The starting design was a 79-residue minibinder that laid three of its β-strands against a largely helical surface of its target, a bacterial DUF4911 domain-containing protein.

Target sequence: MPQILIKIKHKSDTVIFHSLLGTYSHLAWVRTEIPDEDIISVTPTGDMLKDTLEVLENLKDEIEFEILEIKNLSTNNLQHE

Starting binder sequence: PPFFWIFIRGGRRRVFRGFDSKAMEELYDKLEDLVDNGASEDEFRRAIEDFLRRNDLSRYVYNFVYDDEDGLVVTLRLR

A model of the two together, with the target as the first chain:
């Protein structure tokens, strides 16, 4: 399962990020990895890696964050990019 | 973009984006009252859905997150 690690620039935006991703049905699981560093993980469900990355790109217009890395990528997951 | 969000909780920050301010103040007051009274998740859900219906905003999807530190955060997104 791919895991997208994200750092949120402003601490108050972390809860907004969680809540906004929750408006997308069945897209991804969101989990706080390092609370003190505002680092969270986004784990796409099933085959939703491409869709999740598209949503994240659209969210950059609203919330300042960066993608630190994507863990557990496989050849199958990359075919959808 | 069709994203909007509302912070609910004094002391931290109150942010309104994209909606009529009068209607949002009413939602804010209702949700703040629910937070103060220890309302259940279902009560929050019903209040937000009722607000959307009354204001002809049924085209929006919503989510909310409650955090002991940040309070209630409600997000609305145009479908």

Binder Phe3, Trp5, Phe7, Val65 and Val73 together covered a hydrophobic patch formed by target Val15, Ile16 and Leu20. Beside it, binder Asn63 and Thr75 hydrogen-bonded to target Ser19, and binder Arg77 to target Thr23. All structures and binding effects described here came from computation rather than experiment. Each trial was compared with the template, the best design up to that point.

The first trial, p.Pro1Ser, was predicted to be tolerated. The binder's N-terminal proline had made no lasting contact, and serine only grazed target Glu62. The template stayed as it was.

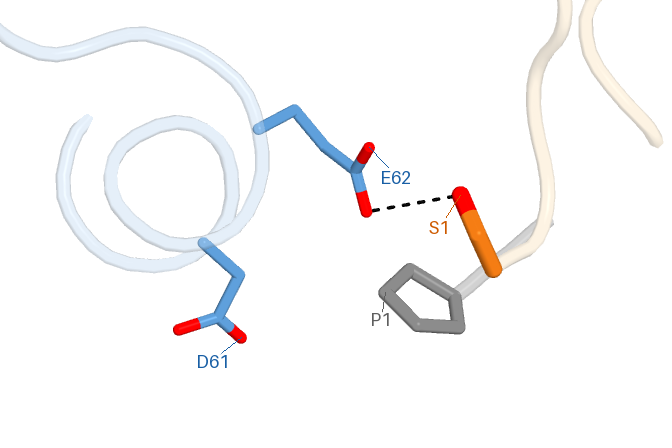
The p.Pro1Ser site, with the old side chain in gray, the new one in orange, and target Asp61 and Glu62 in blue. Dashes in these pictures mark polar contacts in a single prediction; the text counts only contacts that most of the models share.

With p.Phe16Leu, predicted binding was essentially unchanged. Neither the aromatic ring nor the smaller aliphatic side chain made a steady contact with the target from this binder loop, and the mutation was not adopted.

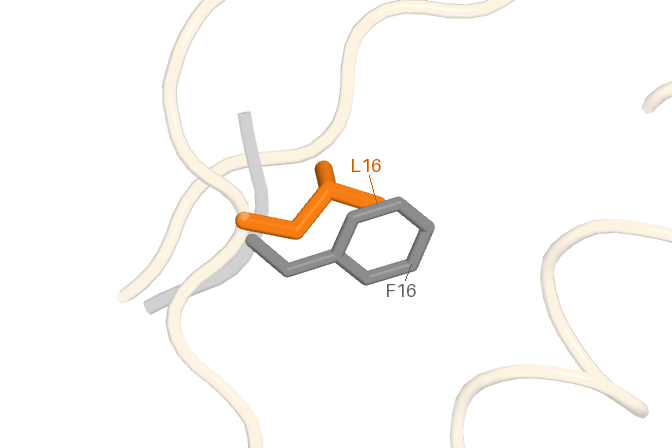
The p.Phe16Leu site, with no target residue near enough to be drawn.

The mutation p.Phe3Tyr was predicted to be neutral. In the binder's N-terminal loop, tyrosine rested on target Leu20, Leu59 and Glu62 as phenylalanine had, and added a hydrogen bond to target Tyr24. That bond may only have repaid the cost of removing water from the hydroxyl. The template kept Phe3.

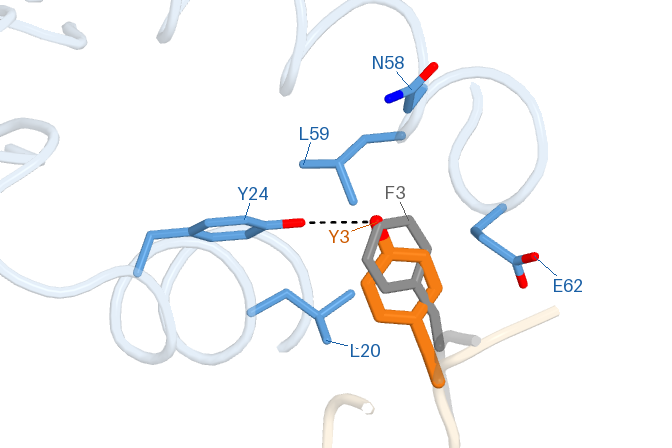
Binder p.Phe3Tyr among target Leu20, Tyr24, Asn58, Leu59 and Glu62.

The pair p.Tyr62Asp/p.Arg77Val was predicted to impair binding severely and was discarded. Binder Tyr62, in strand 3, had only brushed target Thr23, whereas Arg77, in strand 4, had hydrogen-bonded to its side chain and backbone and lain against target Tyr24. The variant could not be placed reliably on the target. A valine side chain cannot make arginine's bonds, which offered a plausible cause, but the two mutations were not separated.

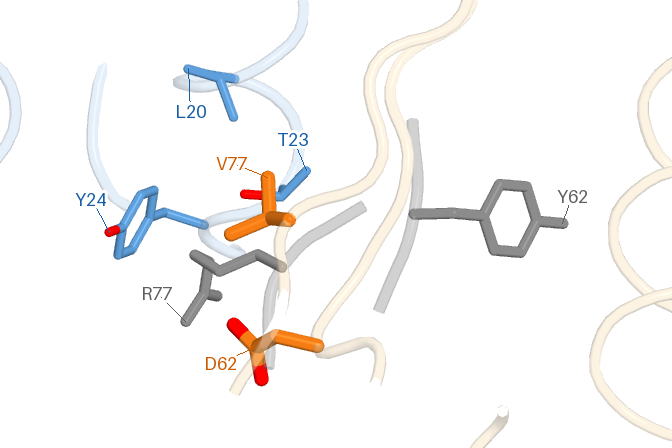
The p.Tyr62Asp/p.Arg77Val variant overlaid on the template's pose, with target Leu20, Thr23 and Tyr24.

Predicted affinity held about level with p.Trp5Glu, and the template was retained. The strand 1 tryptophan had touched target Ile16, Leu20 and Glu62, while glutamate reached only Ile16. Elsewhere, binder Arg17 gained a salt bridge to target Asp13 and binder Asp67 met target Val15, perhaps offsetting the lost packing.

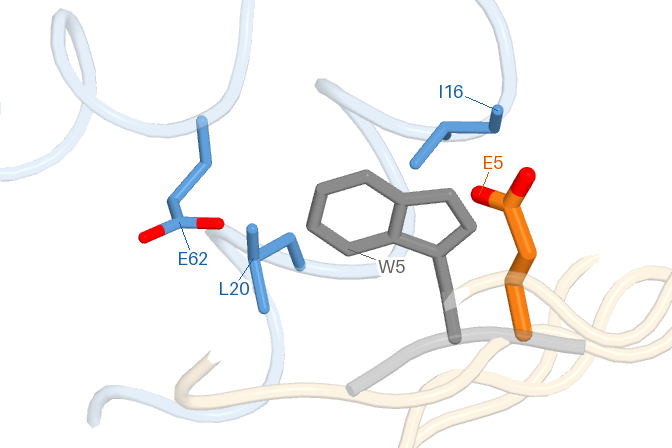
Binder p.Trp5Glu beside target Ile16, Leu20 and Glu62.

After p.Asn63Tyr, predicted affinity fell steeply. The strand 3 asparagine had hydrogen-bonded to the backbone of target Ser19 and fitted against Gly22 and Thr23; with tyrosine, no dependable binding arrangement emerged. A helix surface at a glycine allows close approach, so there was probably too little room for a large ring. Asn63 stayed.

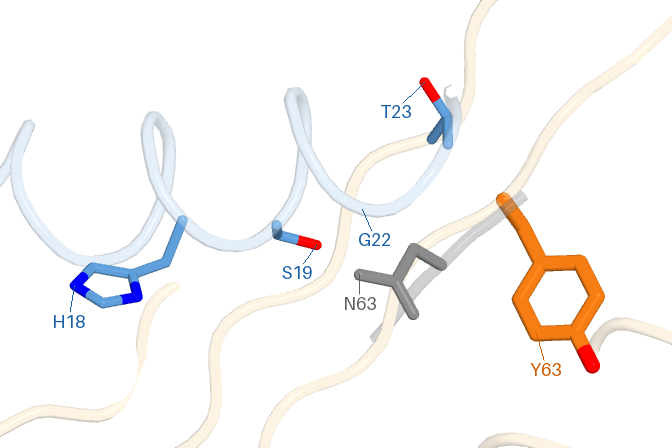
The p.Asn63Tyr variant superimposed on the template's pose, with target His18, Ser19, Gly22 and Thr23.

The combination p.Phe7Tyr/p.Arg77Tyr was predicted to be highly damaging and was set aside. In the template, binder Phe7 in strand 1 covered target Val15 and Ile16, and Arg77 bonded to target Thr23. The variant's position on the target was uncertain. A hydroxyl on the hydrophobic patch, the loss of arginine's bonds, or both could have been responsible.

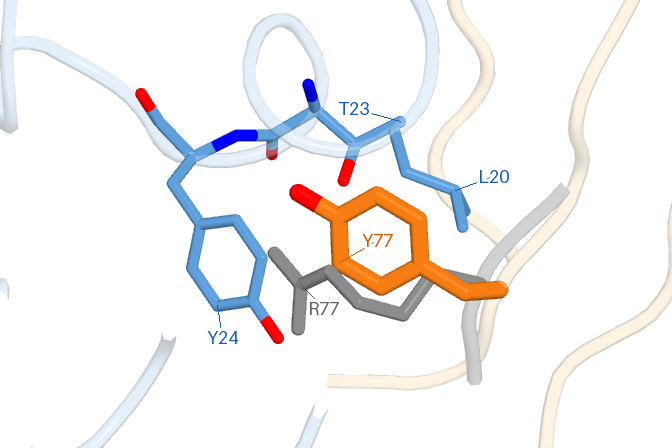
The p.Arg77Tyr site, with the variant laid onto the template's pose near target Leu20, Thr23 and Tyr24.

For p.Phe3Arg/p.Tyr62Thr, predicted binding was much weaker, and the template again stood. Binder Phe3 had leaned on target Leu20, Leu59 and Glu62, while Tyr62 had scarcely reached the target. No trustworthy complex was obtained. Placing a charge beside two leucines seemed the likelier fault, although an effect of the threonine could not be excluded.

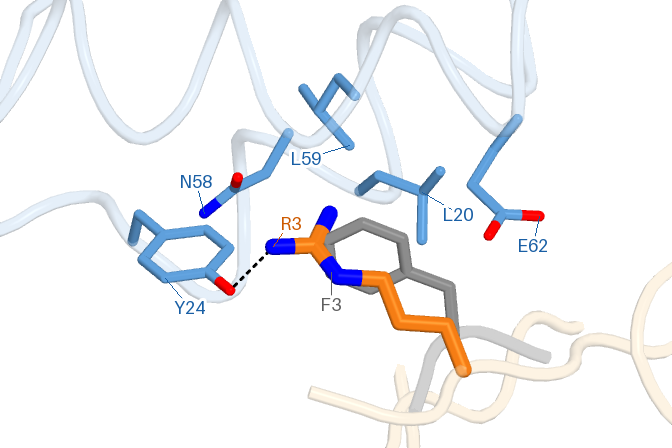
The p.Phe3Arg site with target Leu20, Tyr24, Asn58, Leu59 and Glu62.

The next trial, p.Phe7Trp, was predicted to be tolerated. The larger ring kept phenylalanine's contacts with target Val15 and Ile16 and extended to Ser12. This strand 1 position evidently had room to spare, but filling it brought no clear gain, and Phe7 remained.

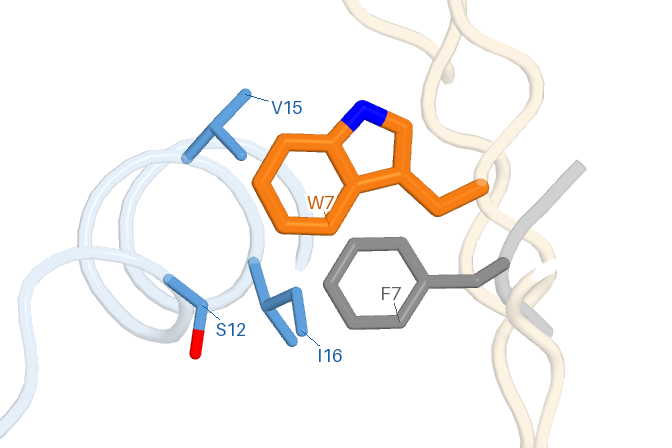
Binder p.Phe7Trp against target Ser12, Val15 and Ile16.

Together, p.Phe4Val/p.Asp70Tyr were predicted to improve binding. Binder position 4, in strand 1, had no persistent target contact with either residue. In strand 4, Asp70 had touched only target Val15, whereas tyrosine covered both Ser12 and Val15, and binder Asp67 also settled against Val15. An aromatic ring probably suited that nonpolar surface better than a carboxylate, though this trial could not apportion the credit. Both mutations entered the template.

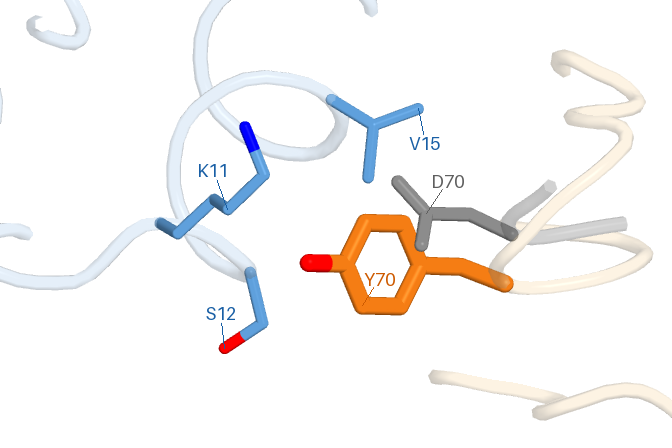
The p.Asp70Tyr site with target Lys11, Ser12 and Val15.

On this new template, p.Val4Ser raised predicted affinity and was carried forward. Serine, like valine, formed no steady contact with the target, but binder Asn63 now pressed against target Ser19 and bonded to it through its own backbone. The benefit therefore appeared indirect, possibly a small change in how the sheet was seated.

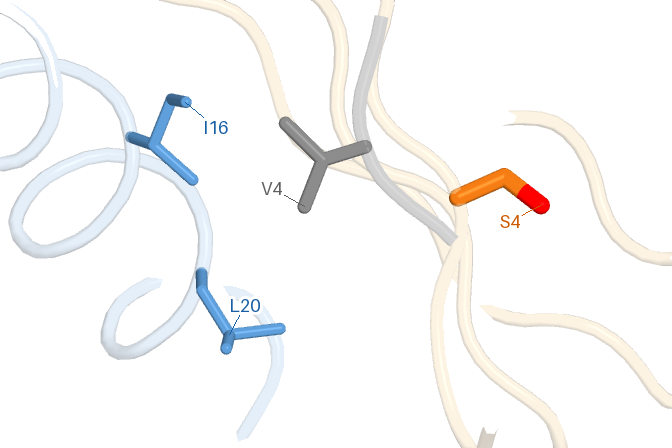
Binder p.Val4Ser, shown with target Ile16 and Leu20.

Predicted binding was weaker with p.Phe64Leu, which was not kept. The strand 3 phenylalanine had made only glancing contact with target Ser19, and leucine lost even that. Neighbouring Asn63 gave up its newly gained backbone bond and packing with Ser19, and binder Phe3 parted from target Ile63. The ring may have helped hold the strand in position.

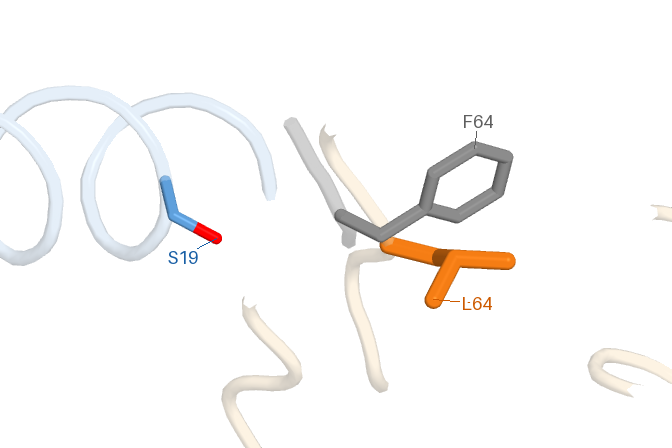
Binder p.Phe64Leu near target Ser19.

The mutation p.Phe16Leu, now made alongside Ser4 and Tyr70, was predicted to be advantageous and joined the template. The loop residue still did not engage the target. However, binder Pro1 reached target Asn58 and binder Tyr70 reached target Lys11, while binder Arg77 lost a contact with target Leu20. These remote shifts did not clearly explain why a previously neutral mutation now helped.

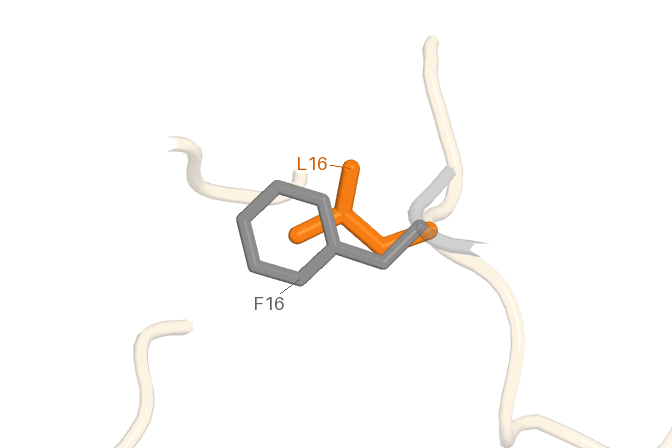
Binder p.Phe16Leu, with no target residue within drawing range.

With p.Phe3Met, predicted affinity dropped sharply, so Phe3 was retained. The ring had lain against target Ile16, Leu20, Glu62 and Ile63; methionine kept Leu20 and Glu62 and met Leu59, but left both isoleucines. Binder Pro1 and Phe7 lost their respective contacts with target Asn58 and Ser12, and the backbone of binder Asn63 lost its bond to Ser19. A new salt bridge from binder Arg12 to target Asp13 did not compensate. Since tyrosine had been tolerated here, the site appeared to prefer a flat aromatic ring to a flexible hydrophobic chain.

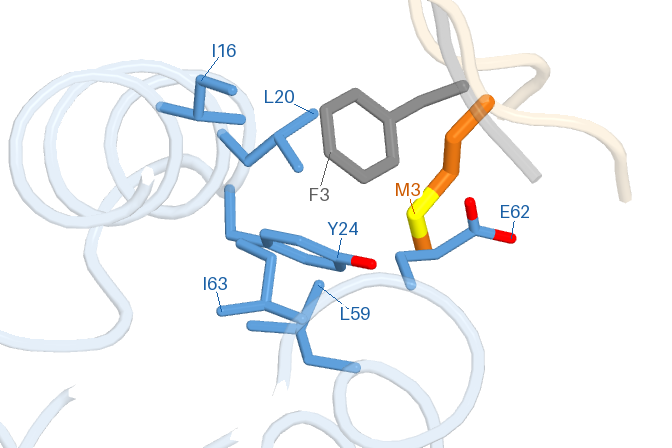
Binder p.Phe3Met among target Ile16, Leu20, Tyr24, Leu59, Glu62 and Ile63.

The pair p.Arg12Tyr/p.Tyr70Asp was predicted to be strongly damaging and was rejected. Binder Arg12, in strand 2, had hydrogen-bonded to target Ser12, whereas tyrosine there found no steady partner. Binder Tyr70 had covered target Lys11, Ser12 and Val15 and bonded to the Ser12 backbone, but aspartate kept only Val15. Binder Phe3 also exchanged target Ile16 and Ile63 for Leu59. Either mutation could have caused the decline.

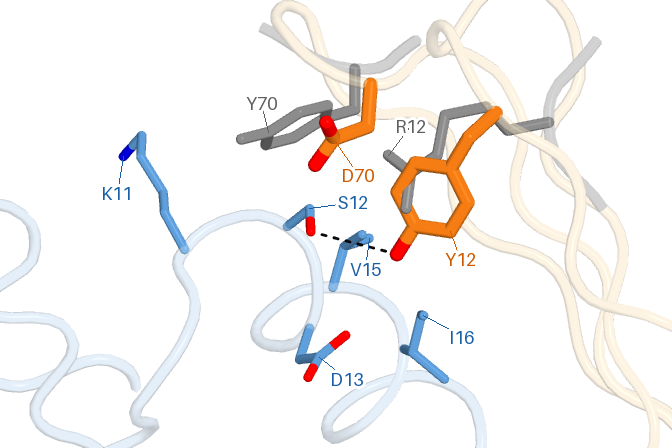
Binder p.Arg12Tyr/p.Tyr70Asp with target Lys11, Ser12, Asp13, Val15 and Ile16.

Made alone, p.Tyr70Asp also left predicted binding far weaker, and the template kept its tyrosine. Aspartate again touched only target Val15, forfeiting the packing on Lys11 and Ser12 and the backbone hydrogen bond, while binder Pro1 and Phe7 lost their contacts with target Asn58 and Ser12. This isolated position 70 as important, probably because tyrosine supplies both a broad packing face and a hydrogen-bond donor.

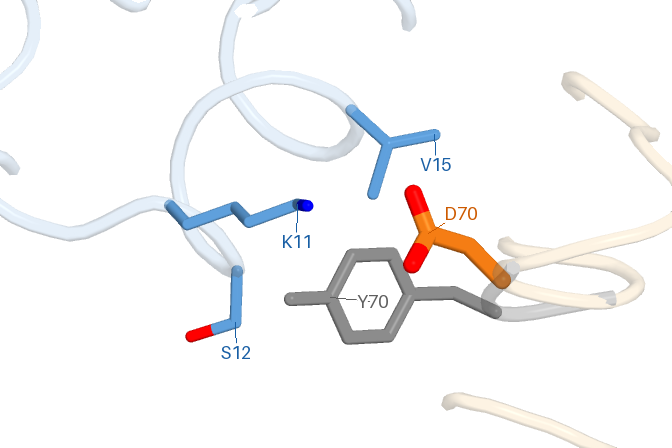
Binder p.Tyr70Asp beside target Lys11, Ser12 and Val15.

The best design overall thus carried p.Phe4Ser/p.Phe16Leu/p.Asp70Tyr, and its predicted binding was far stronger than that of the starting design, with a confidently modelled interface.

Final binder sequence: PPFSWIFIRGGRRRVLRGFDSKAMEELYDKLEDLVDNGASEDEFRRAIEDFLRRNDLSRYVYNFVYDDEYGLVVTLRLR

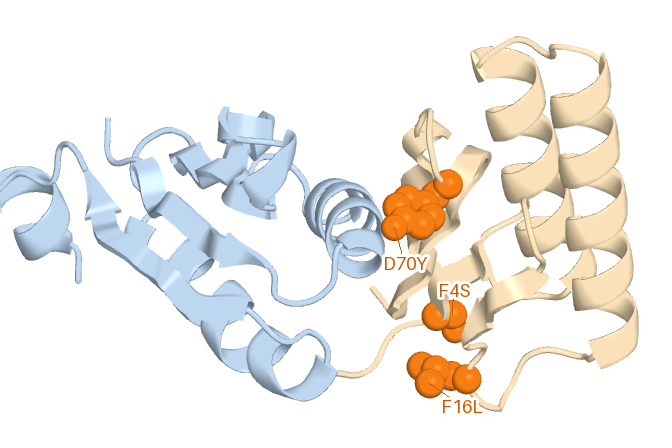
The whole final complex, with the target in pale blue, the binder in pale orange, and the side chains changed by p.Phe4Ser/p.Phe16Leu/p.Asp70Tyr as orange spheres.

For this target, the predictions favored aromatic cover along the hydrophobic patch: tyrosine at binder position 70 over target Lys11, Ser12 and Val15, phenylalanine or tryptophan at 7 over Val15 and Ile16, and phenylalanine or tyrosine at 3 against Leu20 and Glu62. Binder Val65 and Val73, never varied, added packing on Val15, while position 5 did not require a ring. Around target Ser19 and Thr23, the favored design used hydrogen-bonding side chains, namely compact Asn63, the untested Thr75 and long Arg77. Binder Arg12 also bonded to target Ser12, and Arg14 formed a salt bridge with target Glu62. Ser4, Leu16 and Phe64 were preferred despite little or no direct contact, Leu16 only in the later template. The predictions argued against aspartate at 70, methionine at 3, leucine at 64 and a bulky ring at 63, and, less certainly because the evidence came from paired mutations, against arginine at 3 or the replacement of Arg77.